# Mutating a minibinder against a chagasin domain protein

The target was the proteinase inhibitor I42 chagasin domain-containing protein from Chloroflexota.

Target sequence: MPGSVWRITSPKANETLDGVLPIVGTADFRPEDVQFYKFELGMPRADNPNEFDWVTLGETRNTPVINGQMEWLYANGLPPGTYILRLILVQWDGNYVGQPYEVAFTIAR

Starting binder sequence: MREEYELDDLRIVAFEEDGEKRISVKDDEGLVTINAYEIPDGRWYIVGELKGKWDVRIVPEERLEEALLEMAEELRERAR

Predicted complex (target, then binder):
């Protein structure tokens, strides 16, 4: 989609996180092109940490955001491991705009 | 302060830790575990696990009990 911009600015790639953190970034799009954006969280599997269980994080949203908080991430309740956070723009036909923006982060003890 | 009650086959314990409200959930056999954490905007992060399968949701407080039941059921289905 021309003119759509989506990225996560915080957390940064490969950070080790704790606590409760704002997810900050941009989801800038025209409403006629994008129905909503969402976040997904890739949870590492206990039996194979290179495989992920994907869950939708929070509700879908349709108000553009430029360099602002879009959601909360609660790191303290998650087991140790490497996680993937996705920002996804979804078109009115259900297809994704481009590819999800992905950020990997780590939770330590 | 600590409250404890049952919701279907889930035992729910609500308590406060370090000034933050927490909820801990287990089923009768202790296989399903779900923890709920209040976040700054008043919604709840719920994190559940069964046999190495995980689920996470963010829900408003008025949907919290329904979400706990839904998460337990989904985890059981995935772990079958």
């Amino acid at each position: 989609m021309p003119g759509s911009v989506w990225r996560i600015t915080s957390p940064k790639a490969n950070e080790t996180l704790d606590g409760v953190l704002p997810i900050v970034g941009t989801a800038d799009f025209r409403p006629e092109d994008v129905q909503f954006y969402k976040f997904e969280l890739g949870m590492p599997r206990a039996d194979n940490p290179n495989e992920f269980d994907w869950v939708t994080l929070g509700e879908t949203r349709n108000t553009p955001v430029i360099n602002g908080q879009m959601e909360w991430l609660y790191a303290n309740g998650l087991p140790p491991g490497t996680y993937i956070l996705r920002l996804i723009l979804v078109q009115w036909d259900g297809n994704y705009v481009g590819q999800p923006y992905e950020v990997a982060f780590t939770i330590a003890r | 302060m600590r409250e404890e009650y049952e919701l279907d086959d889930l035992r729910i314990v609500a308590f406060e830790e370090d000034g933050e409200k927490r909820i801990s959930v287990k089923d009768d056999e202790g296989l399903v575990t779900i923890n709920a954490y209040e976040i700054p905007d008043g919604r709840w992060y719920i994190v559940g696990e069964l046999k190495g399968k995980w689920d996470v949701r963010i829900v408003p407080e008025e949907r919290l009990e329904e979400a706990l039941l839904e998460m337990a059921e989904e985890l059981r289905e995935r772990a079958r």

All structures, and all judgments of whether a mutation helped, hurt or preserved binding, were computed rather than measured.

1. The binder's Y45W/R78K variant was predicted to gain affinity and became the current lead. On binder strand 5, Tyr45 had packed against target Leu57, Trp72, Leu73 and Tyr74, hydrogen-bonding to the backbone of Trp72 and Tyr74. Tryptophan gave up those bonds and the Trp72 contact but reached target Leu78. On the binder's helix, Lys78 lost the arginine's salt bridge to target Asp53. Covering the leucines may have outweighed these polar losses, though neither mutation was tested alone.

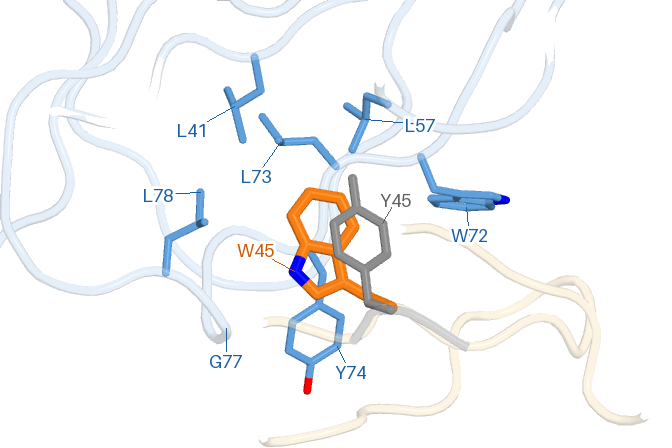
Y45W, with the old side chain gray, the new one orange, and target residues including Leu57, Tyr74 and Leu78 blue. The close-ups each come from a single predicted structure, whose polar contacts are dashed; some don't hold up in repeat predictions, and the text doesn't count them.

2. With W45F/P60K, binding was expected to stay about level with the current lead, which was retained. Phenylalanine met the same target residues as tryptophan (Leu57, Leu73, Tyr74 and Leu78), while binder loop position 60 made no lasting contact either way. A single ring apparently sufficed for this hydrophobic patch.

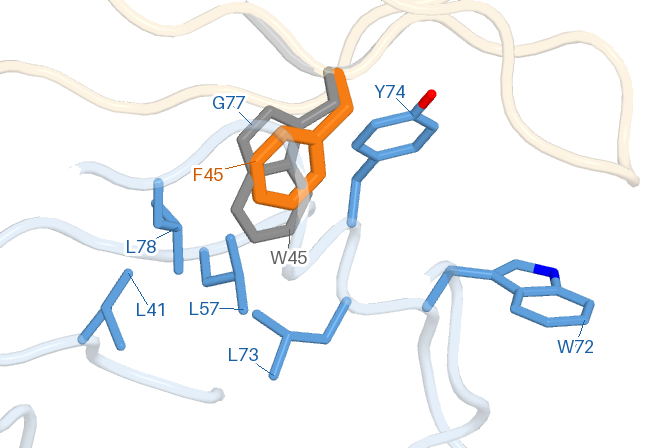
W45F among target Leu57, Leu73, Tyr74 and Leu78.

3. When R22K/I39L/W45F was applied, predicted binding strengthened, and this variant became the current lead. Each new side chain kept its predecessor's partners: binder Lys22 grazed target Tyr74, Leu39 lay against target Trp72 and Tyr74, and Phe45 covered the leucine patch. Binder Val56 also reached target Leu41. Leucine at 39 may fit the two aromatic rings better than β-branched isoleucine, but the contacts did not single out a cause.

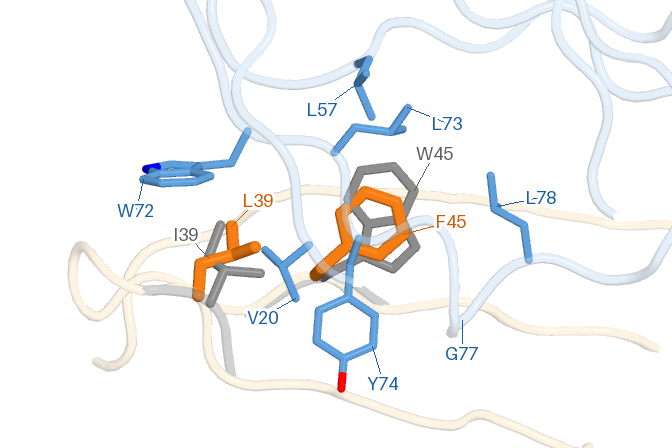
W45F and I39L beside target Leu57, Trp72 and Tyr74.

4. The E20L/D41L/F45M/V56S variant was predicted to lose much of its affinity and could not be placed reliably on the target. In the current lead, binder Glu20 hydrogen-bonded to target Tyr74, Asp41 rested on target Trp72, and Val56 touched target Leu41 and Met43. Altering all three, along with the ring at 45, probably removed too many supports at once.

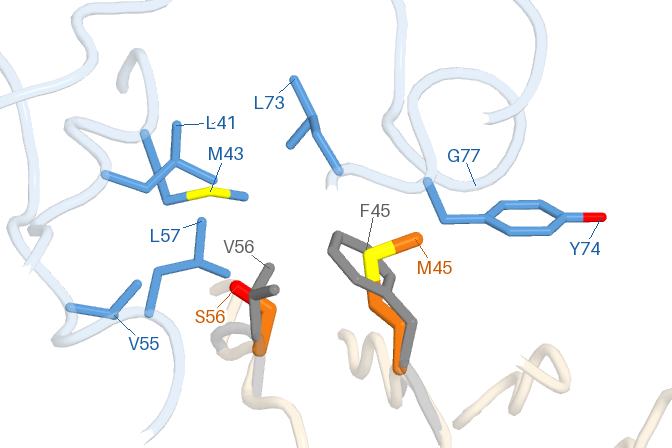
F45M and V56S laid onto the earlier pose, near target Leu41, Met43 and Leu57.

5. Once Y37V/R43F was introduced, binding was expected to fall far below the current lead's. Binder Tyr37 had lain against target Tyr74 and Gly77, whereas the shorter valine met target Asn76. Phenylalanine at 43 removed a like-charge pairing with target Arg61, but also the salt bridge to Glu71, and found no steady partner. The binder shifted, gaining some contacts while its Leu39 left target Trp72 and its Pro40 left target Val20. Either original residue may have helped set the orientation.

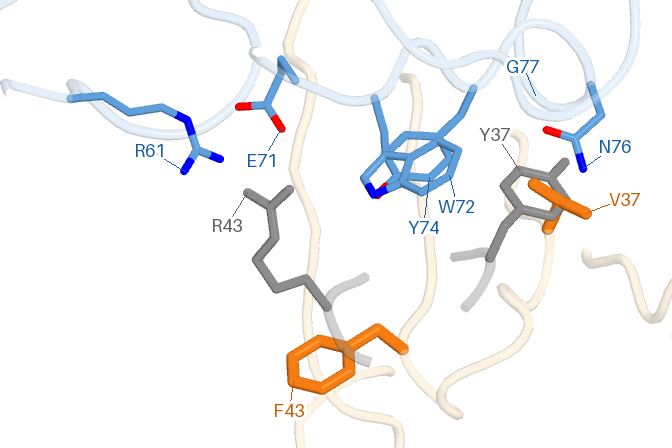
Y37V and R43F with target Arg61, Glu71, Tyr74 and Asn76.

6. When E38S/F45A was applied, modelled binding weakened sharply. Binder Glu38 had only brushed target Tyr74, making the lost ring the likelier cause. Alanine, with just a methyl group, kept target Tyr74 but reached none of the leucines, and binder Leu39 also lost its hold on that tyrosine.

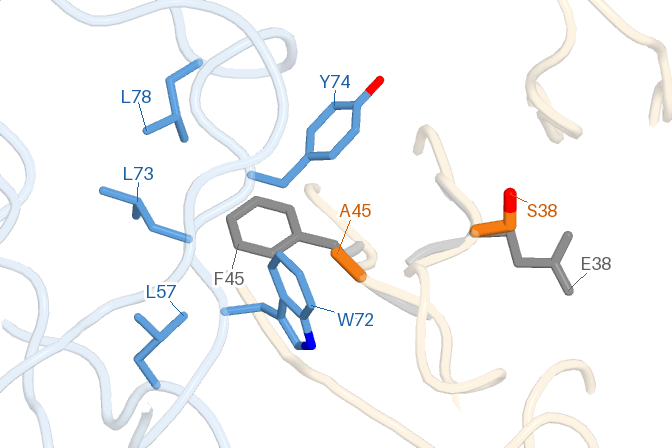
F45A and E38S with target Leu57, Leu73, Tyr74 and Leu78.

7. The K22H/F45L/W54Y/I58V variant was predicted to bind far more weakly, and no dependable complex emerged. On binder strand 6, Trp54 had covered target Met43 and Pro79, and Ile58 had met target Leu57, Gly58 and Glu71. Shrinking both, together with binder Phe45, plausibly left too little nonpolar surface to bury.

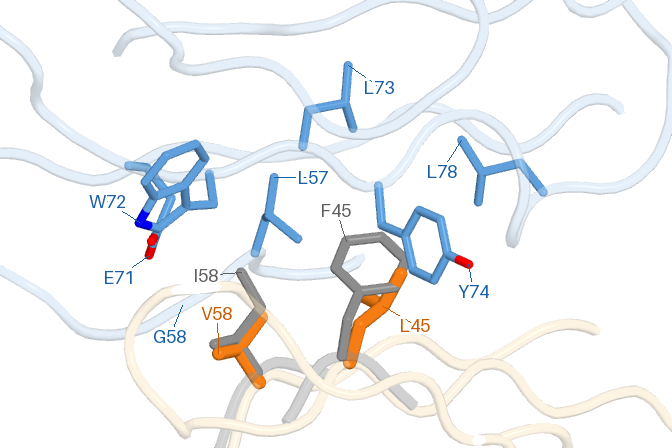
F45L and I58V near target Leu57, Gly58, Glu71 and Tyr74.

8. With P40N/R43Y, binding was expected to drop steeply, and the binder's placement became uncertain. Its loop residue Pro40 had sat against target Val20 and Trp72. Asparagine is more polar and flexible than proline, while tyrosine at 43 cannot form a salt bridge with target Glu71. Either change could have been responsible.

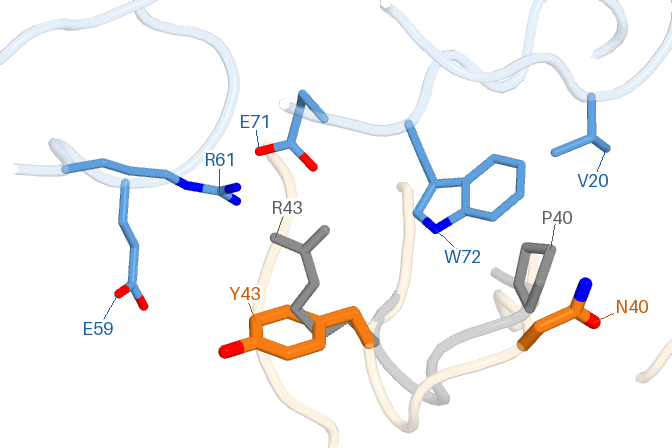
R43Y and P40N laid onto the earlier pose, near target Val20, Glu71 and Trp72.

9. Applying E38D/L39R/D41L greatly weakened predicted binding and left no trustworthy structure of the complex. Arginine introduced a charge where binder Leu39 had nestled against target Trp72 and Tyr74. That seemed a likely liability, though it could not be separated from the changes to the two nearby acidic residues.

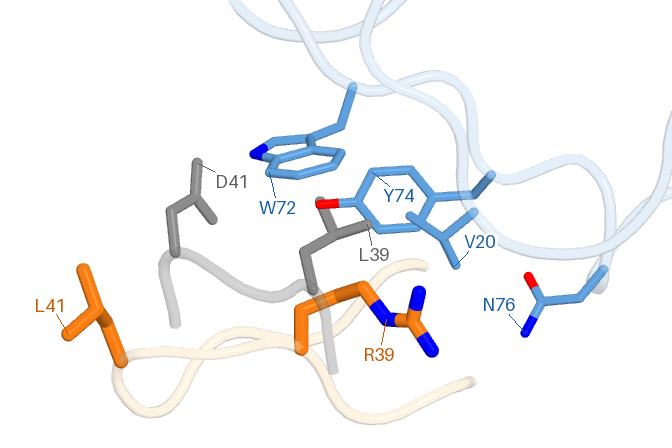
L39R and D41L beside target Trp72 and Tyr74.

10. The Y37R/R43S/F45M variant was predicted to suffer a large loss of affinity, with no clear binding mode. It removed two binder rings that had touched target Tyr74, as well as the charge paired with target Glu71. Flexible arginine and methionine were presumably poor substitutes for flat aromatic surfaces.

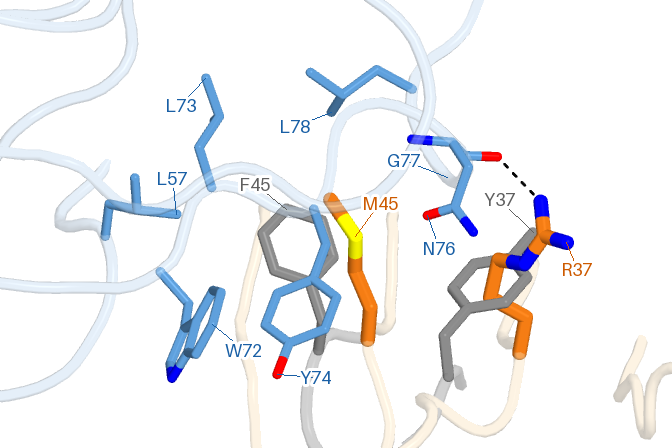
F45M and Y37R around target Leu57, Tyr74 and Gly77.

11. Once P40K/D41V was in place, binding was expected to decrease greatly, and the modelled arrangement was unreliable. Both original binder residues had leaned on target Trp72. Proline and aspartate also suit tight turns, so the mutations may have disturbed the loop's shape as well as its packing.

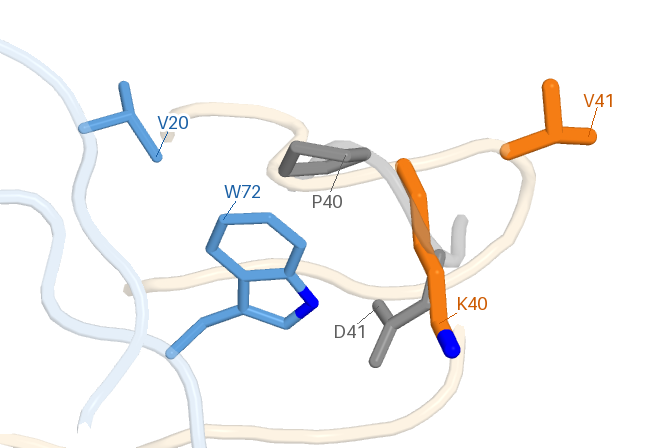
P40K and D41V laid onto the earlier pose, beside target Val20 and Trp72.

12. When E6R/V47I/W54Y/I58T was applied, predicted binding weakened, though less drastically. Binder position 6 stayed out of contact, Ile47 packed more fully against target Leu78, and Tyr54 retained target Met43 and Pro79. However, the smaller, polar Thr58 only skimmed target Leu57 and Gly58, and binder Phe45 lost target Leu73 and Leu78. Extra bulk at 47 may have competed with that neighbouring ring.

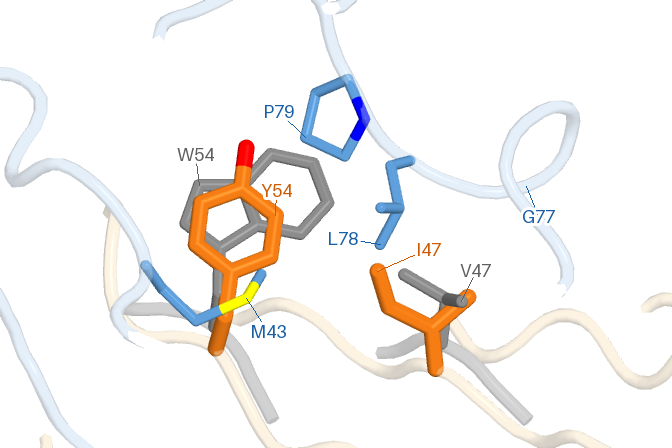
W54Y and V47I with target Met43, Leu78 and Pro79.

13. The F45L/I58L variant was predicted to lose a great deal of affinity. Binder Leu58 kept all the isoleucine's partners, but Leu45 held only target Tyr74, as alanine had in trial 6. This pointed toward position 45 and suggested that hydrophobicity alone was insufficient without a ring's reach and shape.

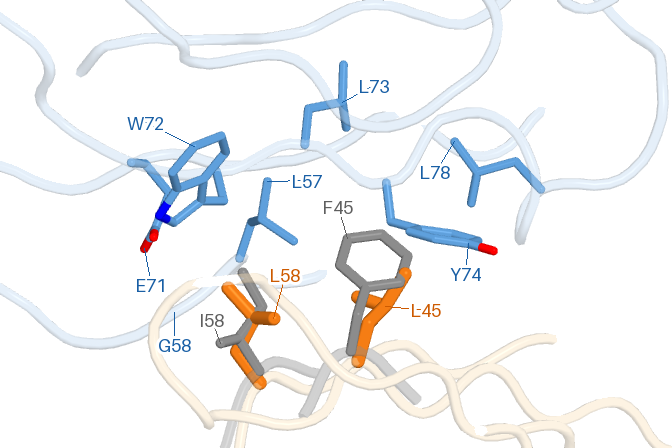
I58L and F45L with target Leu57, Gly58, Glu71 and Tyr74.

14. With E20M/P40V/F45Y, binding was expected to fall far short of the current lead's. Binder Met20 exchanged a hydrogen bond to target Tyr74 for packing, Val40 lost target Val20, and Tyr45 lost target Leu78. Binder Leu39 and Asp41 also shed packing contacts. Tyrosine at 45 had missed target Leu78 in the starting design too, hinting that its hydroxyl favors a different seating of the ring.

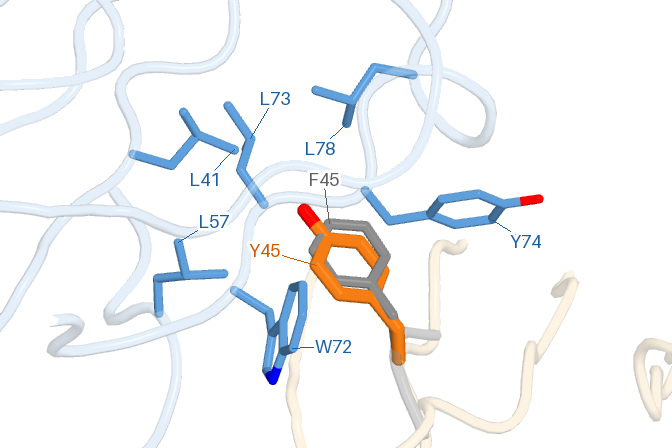
F45Y among target Leu57, Leu73, Tyr74 and Leu78.

15. When E38D/R43Q/F45Y was applied, computed binding became much weaker. Binder Tyr45 hydrogen-bonded to the backbone of target Tyr74 and Asn76 but left the leucines, and neutral Gln43 lost the salt bridge to target Glu71. Binder Asp38 made no stable contact, while Leu39, Pro40 and Val56 lost some packing. The new hydrogen bonds apparently did not repay these losses.

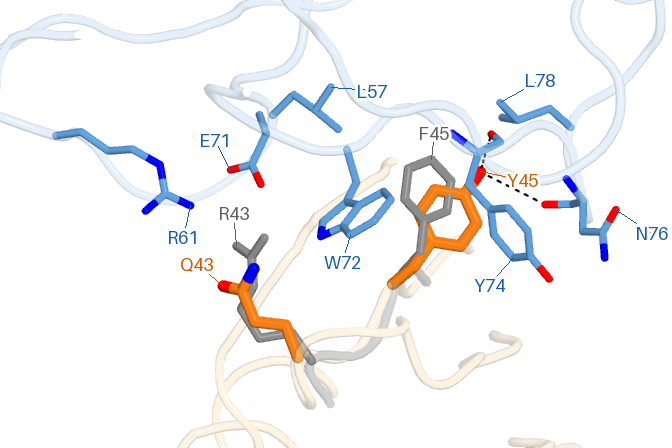
F45Y and R43Q with target Arg61, Glu71, Tyr74 and Asn76.

16. The L39A/K78Y variant was predicted to have far lower affinity. Binder position 78 had no settled contact before or after, whereas Ala39 lost both target Trp72 and Tyr74. Removing the leucine's packing was therefore the likely cause, and a new salt bridge from binder Lys53 to target Asp53 did not compensate.

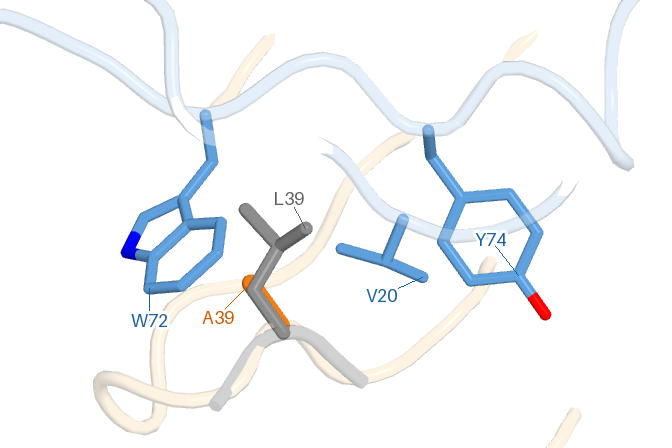
L39A near target Val20, Trp72 and Tyr74.

17. Once I23A/W44F/I46V/K53R was introduced, binding was expected to increase, and this variant became the current lead. Binder Lys53 had lacked a steady partner, but arginine formed a salt bridge with target Asp53 and packed against target Arg45 despite their like charges. Backbone hydrogen bonds appeared from binder Gly52 to target Ala46 and from binder Trp54 to target Asp53, while binder Val56 lost target Leu41. Arginine's broad guanidinium group may have secured this edge, although the other three mutations, none in steady contact with the target, could have contributed through the fold.

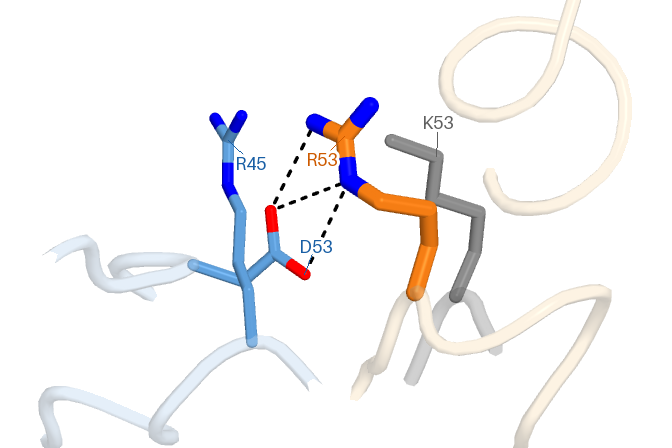
K53R beside target Arg45 and Asp53.

The best design came from trial 17 and was predicted to bind far better than the start. It carried R22K/I23A/I39L/W44F/Y45F/I46V/K53R/R78K, accumulated in trials 1, 3 and 17.

Final binder sequence: MREEYELDDLRIVAFEEDGEKKASVKDDEGLVTINAYELPDGRFFVVGELKGRWDVRIVPEERLEEALLEMAEELREKAR

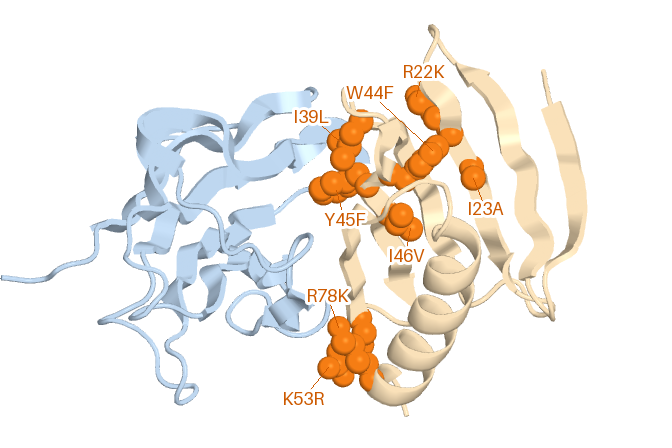
The final complex, with the target pale blue, the binder pale orange, and side chains that differ from the start as orange spheres.

The predictions favor a binder that covers the target's hydrophobic surface around Trp72 and Tyr74, though every trial combined mutations, so individual preferences remain inferences. Binder position 45 appears to need phenylalanine or tryptophan to span target Leu57, Leu73 and Leu78. Binder Tyr37, Leu39 and Pro40 supply packing around the target's aromatic pair, while Trp54, Val56 and Ile58 extend the nonpolar face across target Pro79, Met43 and Leu57.

Around that core, the predictions favor keeping binder Glu20 and Asp41, with arginines at 43 and 53 to pair with target Glu71 and Asp53. They disfavor small or non-aromatic residues at 45, a tiny or charged residue at 39, replacing the proline at 40, and trading hydrophobic packing for hydrogen bonds.